Nanobody variants against a bacterial putative isochorismatase

The target was a putative isochorismatase from bacteria, with the sequence: MPETLEMPEGGFLGELTELRARFARSGMVRRIGWGERPAVVVVDLIRGFTDPACPLGGELGEVVEATGALLVAARAAGVPVFWAMVRYRPDMGDAGVWPAKIPAQRLLVEGGPWVELDERLDARPQDDRVVKKHASAFLGTDLDVRLRRLGVDTVLVAGATTSGCVRASVVDACGLGFRPIVVREAVGDRAPLVHEVSLFDLDAKYADVEDLATVVARLAGEPR

The starting nanobody, numbered sequentially like the target, was: EVQLLESGGGEVQPGGSLRLSCAASGFTGRIYIQSWYRQAPGKQREWVSTIIPGFSPAYAESVKGRFTISRDNAKNTLYLQMSSLRAEDTAVYYCARIIREVIGGVKYEYKVWGQGTLVTVKP

This is the structural model for those sequences.
Amino acid sequence: MPETLEMPEGGFLGELTELRARFARSGMVRRIGWGERPAVVVVDLIRGFTDPACPLGGELGEVVEATGALLVAARAAGVPVFWAMVRYRPDMGDAGVWPAKIPAQRLLVEGGPWVELDERLDARPQDDRVVKKHASAFLGTDLDVRLRRLGVDTVLVAGATTSGCVRASVVDACGLGFRPIVVREAVGDRAPLVHEVSLFDLDAKYADVEDLATVVARLAGEPR
Amino acid sequence: EVQLLESGGGEVQPGGSLRLSCAASGFTGRIYIQSWYRQAPGKQREWVSTIIPGFSPAYAESVKGRFTISRDNAKNTLYLQMSSLRAEDTAVYYCARIIREVIGGVKYEYKVWGQGTLVTVKP
């Protein structure tokens, strides 16, 4: 049991704040900013990750609620929504080596209950859906082609987990030339320590981490 | 049809306070996101504040610490408490809401704007 996983009374978060200031002085932590054409990319808000009854799952109800609010603003603004969802064939022949590292990944089979989108999310038939086999939503998929076809230059990222599929997807989005905006309240992880360190690192190097209300205000107030 | 009506604007001295209200009528949908915007003469409309149920309010940097957004669900009213007002706060203030309605079985989200209320902070 790691004794440092408990969130201290601001000491740990204060250290991250200080470290961010040091990174900024070294030329990191600069803002990428939004481009002109955003899309929402929701990573792995499937029952396997949002339902604590699943061994892969966590208490992500607040992440689901925040993602819901983001989607309301996105739809009102005419911003497209993409769902990236990990799902394997029943024979696991498309899973690669990841199940050797995380055997519970074998629960994420086509036809099973854990690969379904969390039913609290208002997914719609016109939304775009991408099946992925790896942590990144871009690796081995055509997500980048789909986004570019719509002229998307900015990806508003929601999903699970912050340190896992969200991180991998954000790093790839950045490397592919998209402007990644991580919506703070709409991403989550199994442990608060891992979540906060991952947000810090993403914000320092690959993306802009923005509060939900700021993202929503930008969507609601921006000219079309 | 949903209509939003702002009130509470007027003239005030620098350092003064005003409370703006935004009442909704004709509302049959669900309110998700409520915001204040402002537009100074000859300038583009700018965001002021947003409140989302269940989440902390957000503010533009220029108004942090001076303005407070709040809501009264029973009265279906959004408020903006403004204090320490400055000349640069002179603008027409608009409320906006994003609502969801169901039309023909389809969920539909859209933004509704109010008509605005003038706030003048004397030089």

All structures were computer models, and all effects on binding were predicted from them rather than measured.

In round 1, Arg100Gln in the nanobody's CDR3 was predicted to improve binding. Arg100 had formed a salt bridge with target Asp122 but also lay near the positive charge of target Arg124. Gln100 only grazed these residues and target Val72. Relief of repulsion may have outweighed the loss of the salt bridge and of a backbone hydrogen bond between binder Lys107 and Arg124. This variant became the template, the best design so far and the basis for further substitutions.

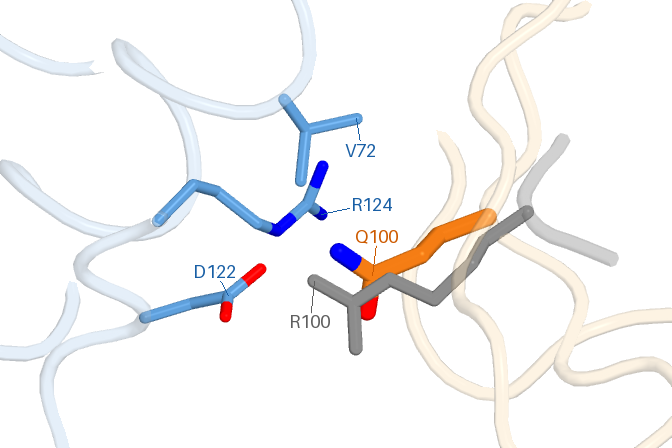
Arg100Gln is shown with the old side chain in gray, the new one in orange, and target Val72, Asp122 and Arg124 in blue. Only one of the repeated predictions is pictured each time, with dashes for its possible hydrogen bonds; only those that persist from model to model count as bonds in the text.

In round 2, Ile31Met in CDR1 was predicted to be tolerated, without benefit. Neither side chain kept a consistent contact with the target, which probably explains the indifference, although some contacts shifted elsewhere. The template kept Ile31.

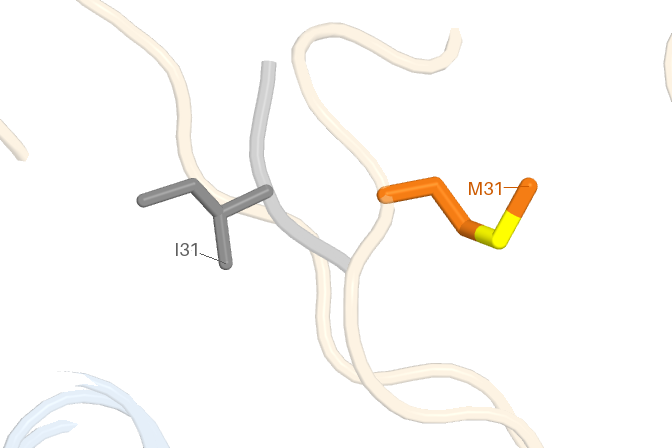
Ile31Met is shown with the old binder laid onto the new pose and no target residue near enough to draw.

Round 3 tested Ala58Gly in CDR2, which the calculation favored. Ala58 had rested against target Ala213, whereas glycine hardly reached it. Elsewhere, binder Tyr37 gained a hydrogen bond to the backbone of target Ala217, and binder Ile98 met target Ala220. Removing the methyl group may have let the nanobody settle better against this helix. Gly58 was carried forward.

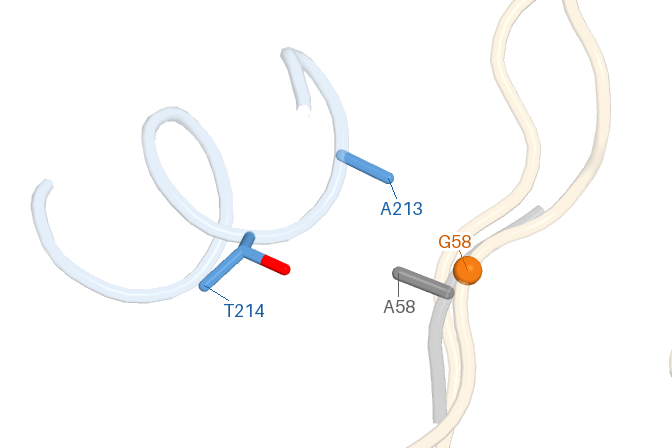
Ala58Gly is shown beside target Ala213 and Thr214.

Round 4 combined Ile33Leu in CDR1 with Gln100Phe in CDR3 and was predicted to impair binding severely. Ile33 had contacted target Ala73 and Val216, but leucine, which branches farther from the backbone, kept only Val216. Phe100 leaned on target Val72 while binder Glu109 lost its contact there, suggesting that the ring displaced a useful neighbor. Either substitution could have been responsible, and neither was kept.

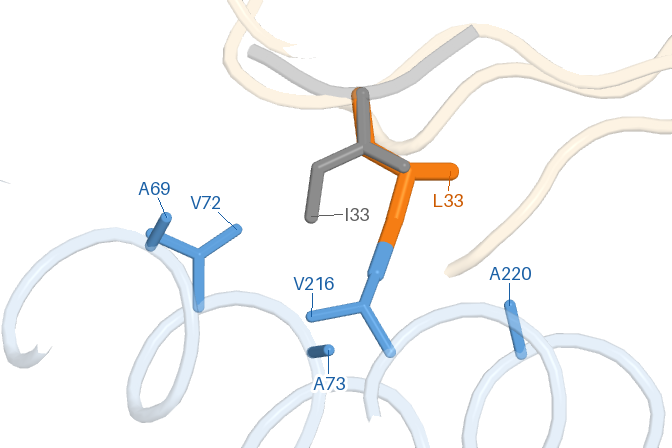
Ile33Leu is shown among target Ala69, Val72, Ala73, Val216 and Ala220.

In round 5, Thr50Arg in CDR2 was predicted to be highly damaging. Thr50 had sat against target Ala213, and with arginine the nanobody could not be placed reliably. A long, charged side chain probably fitted poorly against the small, nonpolar residues of that helix. The template was unchanged.

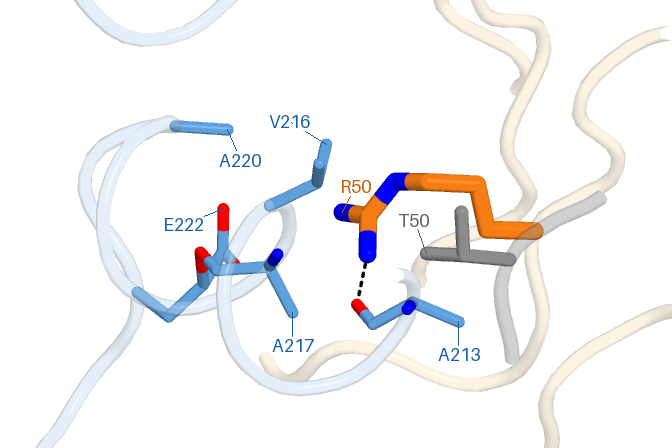
Thr50Arg is shown with target Ala213, Val216, Ala217, Ala220 and Glu222.

Round 6 paired Phe55Gln in CDR2 with Ile98Val in CDR3, and the calculation strongly disfavored the pair. In the template, Phe55 lay against target Glu65, Ala66, Glu185 and Leu212, and Ile98 against target Val72, Ala73 and Ala220. Both substitutions removed nonpolar surface, a plausible cause, but the variant's pose was too uncertain to reveal new contacts. Both were dropped.

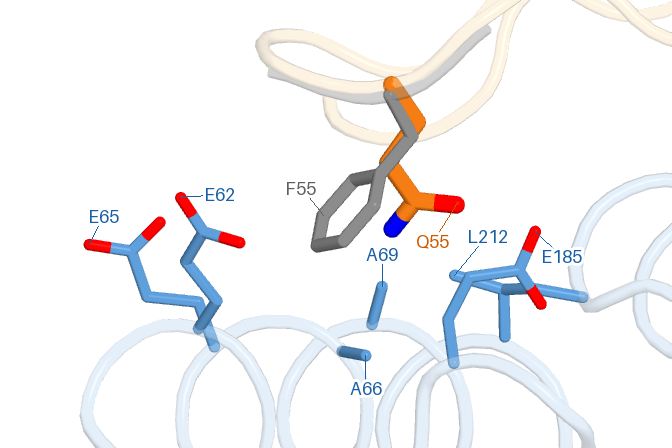
Phe55Gln is shown laid onto the earlier design's pose, near target Glu65, Ala66, Glu185 and Leu212.

In round 7, Phe55Lys alone was predicted to destabilize the complex greatly. Lysine might have seemed a match for target Glu65 and Glu185, yet no dependable pose emerged. The site apparently needed a broad hydrophobic group to cover target Ala66, Leu212 and perhaps the carbon stems of the glutamates. Phe55 stayed.

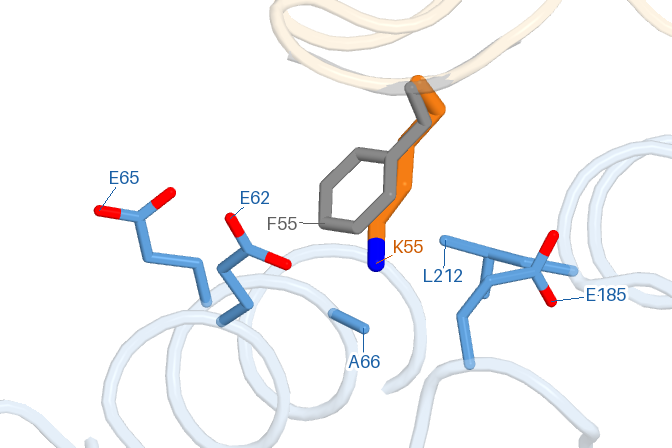
Phe55Lys is shown laid onto the earlier design's pose, near target Glu62, Glu65, Ala66, Glu185 and Leu212.

Round 8 joined Phe55Arg to Glu109Ile in CDR3 and was predicted to be very damaging. Glu109 had lain along target Val72, Arg75 and Ala76 and formed a salt bridge with target Arg124. The variant gave up both that charge and the Phe55 ring, and its placement was unreliable. The two effects could not be separated, and the template stood.

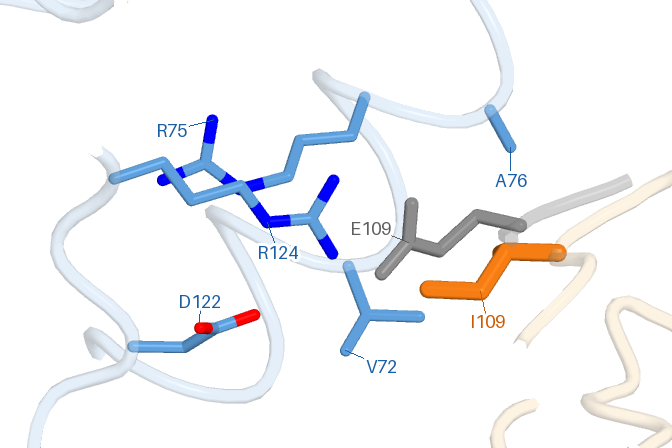
Glu109Ile is shown with target Val72, Arg75, Ala76, Asp122 and Arg124.

Round 9 combined Tyr32Met in CDR1 with Gly54Arg in CDR2 and was predicted to be advantageous. Met32 contacted target Val72, as tyrosine had. Arg54 reached target Glu65 and formed a salt bridge, where glycine had made no lasting contact. Binder Ile33 and Ile98 lost touch with target Ala73 and Ala220, respectively. The gain could have come from the new charge pair or from a more flexible nonpolar partner for Val72, and this round alone could not distinguish them. Both substitutions entered the template.

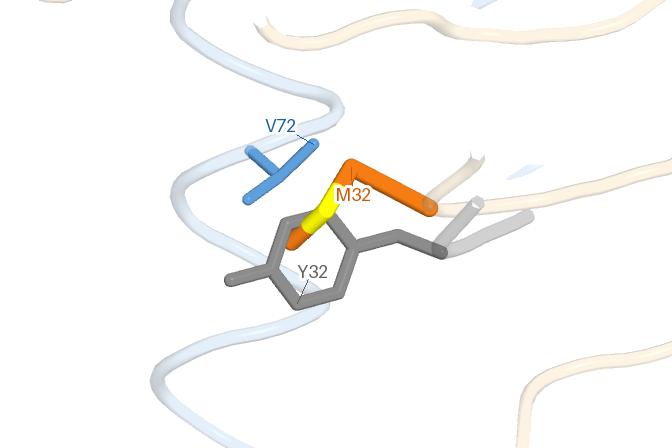
Tyr32Met is shown beside target Val72.

In round 10, Gly58Pro was strongly disfavored by the calculation. Proline pressed against target Ala213, as binder Ile52 now did, but binder Trp47 and Thr50 lost their contacts with it, and Trp47 also left target Thr214. Together with the preference for glycine over alanine, this suggested that bulk or rigidity here disturbed the seating of neighboring residues. Gly58 was retained.

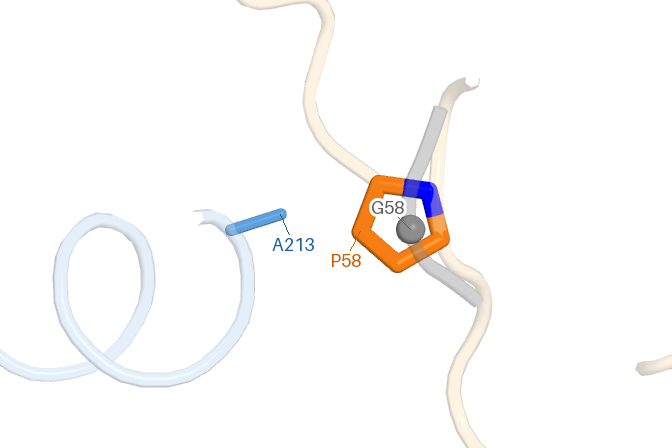
Gly58Pro is shown beside target Ala213.

In round 11, Ser56Lys in CDR2 was predicted to leave binding about the same. Neither residue engaged the target steadily. The salt bridge from binder Lys107 to target Asp122 disappeared at no evident cost. The template kept Ser56.

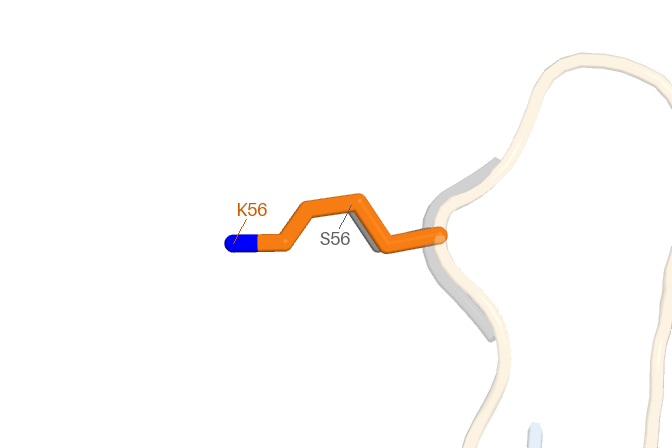
Ser56Lys is shown with no target residue close enough to draw.

Round 12 tested Glu109Arg, which was predicted to impair binding severely. Glutamate had paired with target Arg124 while lying near the like-charged target Asp122. Arginine bridged to Asp122 instead, as binder Lys107 lost that partner, but it faced the positive charges of target Arg75 and Arg124 and retained packing only with target Val72. Repulsion and reduced packing probably both contributed. Glu109 stayed.

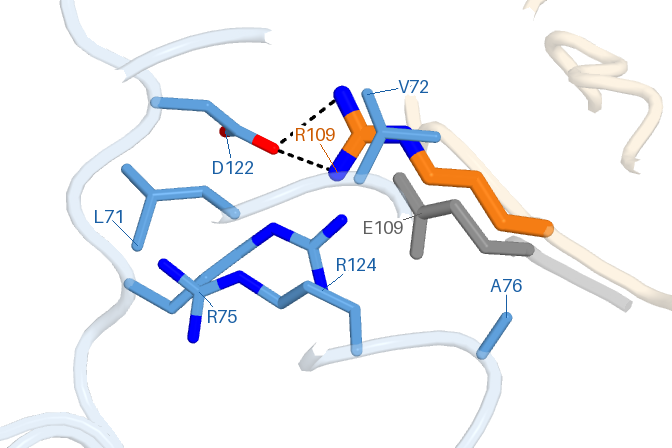
Glu109Arg is shown among target Val72, Arg75, Ala76, Asp122 and Arg124.

In round 13, Thr50Val and Ile52Met, both in CDR2, were predicted to be tolerated, with little net change. Valine, similar in shape to threonine, kept target Ala213 and added Ala217. Methionine kept target Leu212 and Val216 and added Ala213. Contacts elsewhere came and went, with binder Trp47 leaving Ala213 and binder Phe55 leaving target Glu185, so gains and losses may have cancelled. The pair was not adopted.

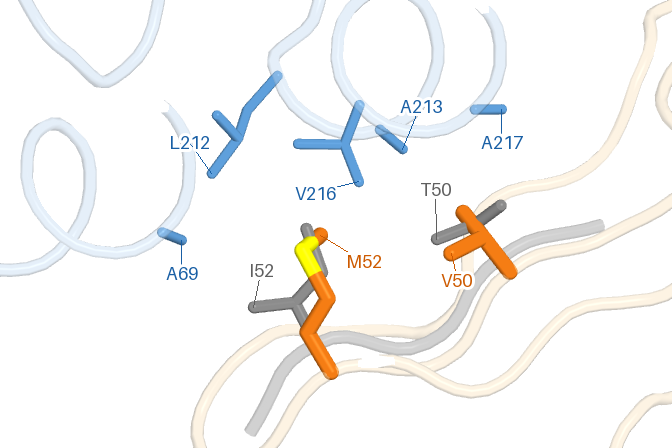
Thr50Val and Ile52Met are shown with target Ala69, Leu212, Ala213, Val216 and Ala217.

In round 14, Thr50Ala was predicted to destabilize the complex. Threonine had packed against target Ala213, whereas alanine only brushed Ala213 and Ala217. With arginine apparently too large and alanine too small, the position seemed to suit a compact, branched side chain. Thr50 remained.

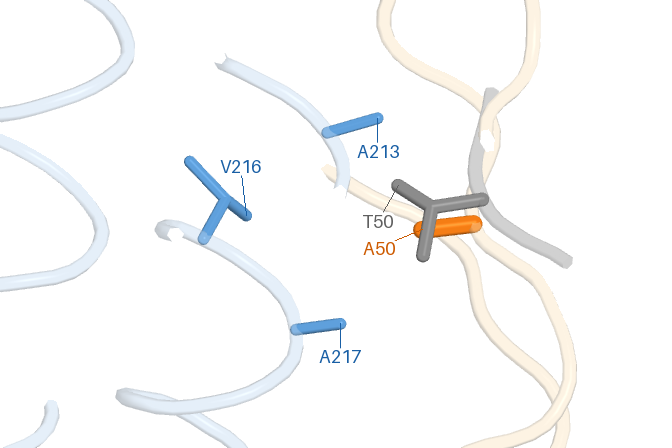
Thr50Ala is shown near target Ala213, Val216 and Ala217.

Round 15 tested Glu109Trp, which the calculation disfavored. Tryptophan covered target Val72, Arg75, Ala76 and Arg124 but could not replace the salt bridge to Arg124, and binder Lys107 lost its bridge to target Asp122. Broad packing apparently did not make up for the missing negative charge. The template was unchanged.

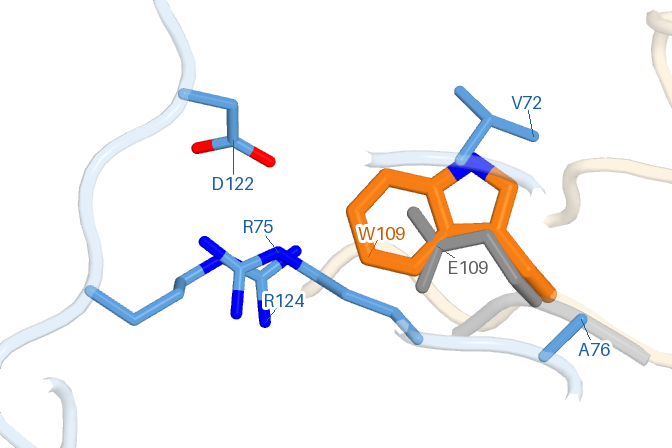
Glu109Trp is shown with target Val72, Arg75, Ala76, Asp122 and Arg124.

In round 16, the reversion Arg54Gly was predicted to be roughly neutral. It removed both the packing and the salt bridge with target Glu65, so these seemed to contribute little, perhaps because water competes well for surface charges. Since Met32 was still present, the result pointed to Tyr32Met as the likelier source of the gain in round 9. The template kept Arg54.

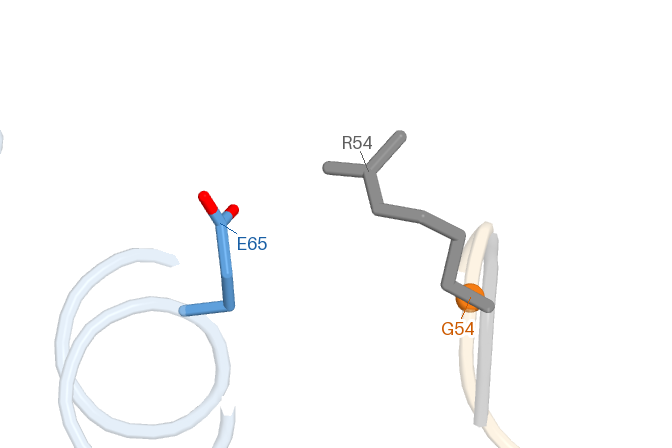
Arg54Gly is shown beside target Glu65.

Round 17 paired Ile33Val with Glu109Met and was predicted to be highly damaging. Val33 still contacted target Val216, and Met109 still lay along target Val72, Arg75 and Ala76. However, the salt bridge to target Arg124 was gone, as was the one from binder Lys107 to target Asp122. Losing the glutamate's charge would fit the other results at position 109, although the shorter Val33 may have shared the blame. Neither substitution was kept.

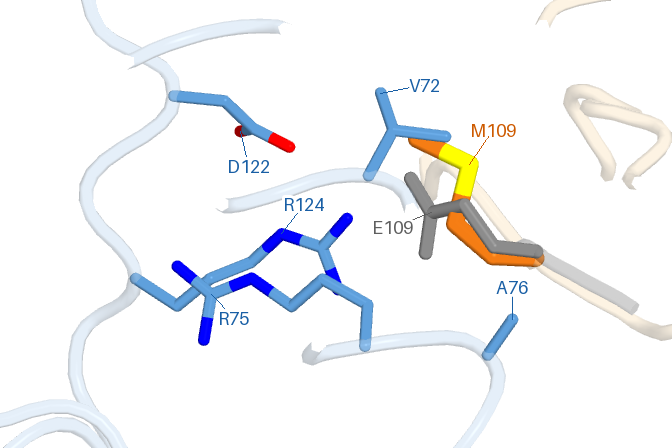
Glu109Met is shown with target Val72, Arg75, Ala76, Asp122 and Arg124.

The best design overall was the template from round 9, carrying Tyr32Met, Gly54Arg, Ala58Gly and Arg100Gln. Its interface was modelled with confidence, and it was predicted to bind far better than the starting nanobody.

Its sequence was: EVQLLESGGGEVQPGGSLRLSCAASGFTGRIMIQSWYRQAPGKQREWVSTIIPRFSPGYAESVKGRFTISRDNAKNTLYLQMSSLRAEDTAVYYCARIIQEVIGGVKYEYKVWGQGTLVTVKP

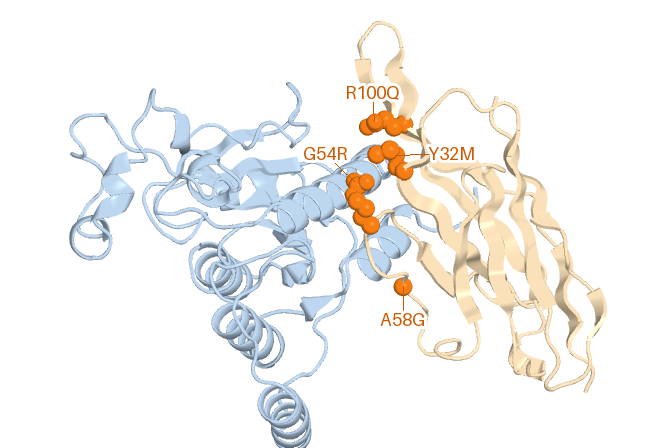
The whole final complex is shown with the target in pale blue, the binder in pale orange and the side chains that differ from the start as orange spheres.

The predictions favored a binder that laid closely fitting, mostly nonpolar side chains on the target's helices, from Glu65 to Ala76 and from Leu212 to Ala220. On the binder, this meant an aromatic Phe55, a compact branched residue at 50, glycine at 58 and probably methionine at 32. Binder Ile33, Ile52 and Ile98 and the framework residues Tyr37 and Trp47 also lined this surface, though none was tested alone. Near target Arg75, Asp122 and Arg124, the calculation preferred glutamate at binder position 109 and neutral glutamine over arginine at 100. Binder positions 31, 54 and 56 were indifferent to the changes tried, and the Lys107 salt bridge appeared dispensable.

The predictions argued against a charged or polar replacement for binder Phe55, arginine or alanine at 50, proline at 58, and removal or reversal of the charge at 109. An added contact or salt bridge did not by itself improve predicted binding, and was best judged together with its effect on neighboring residues.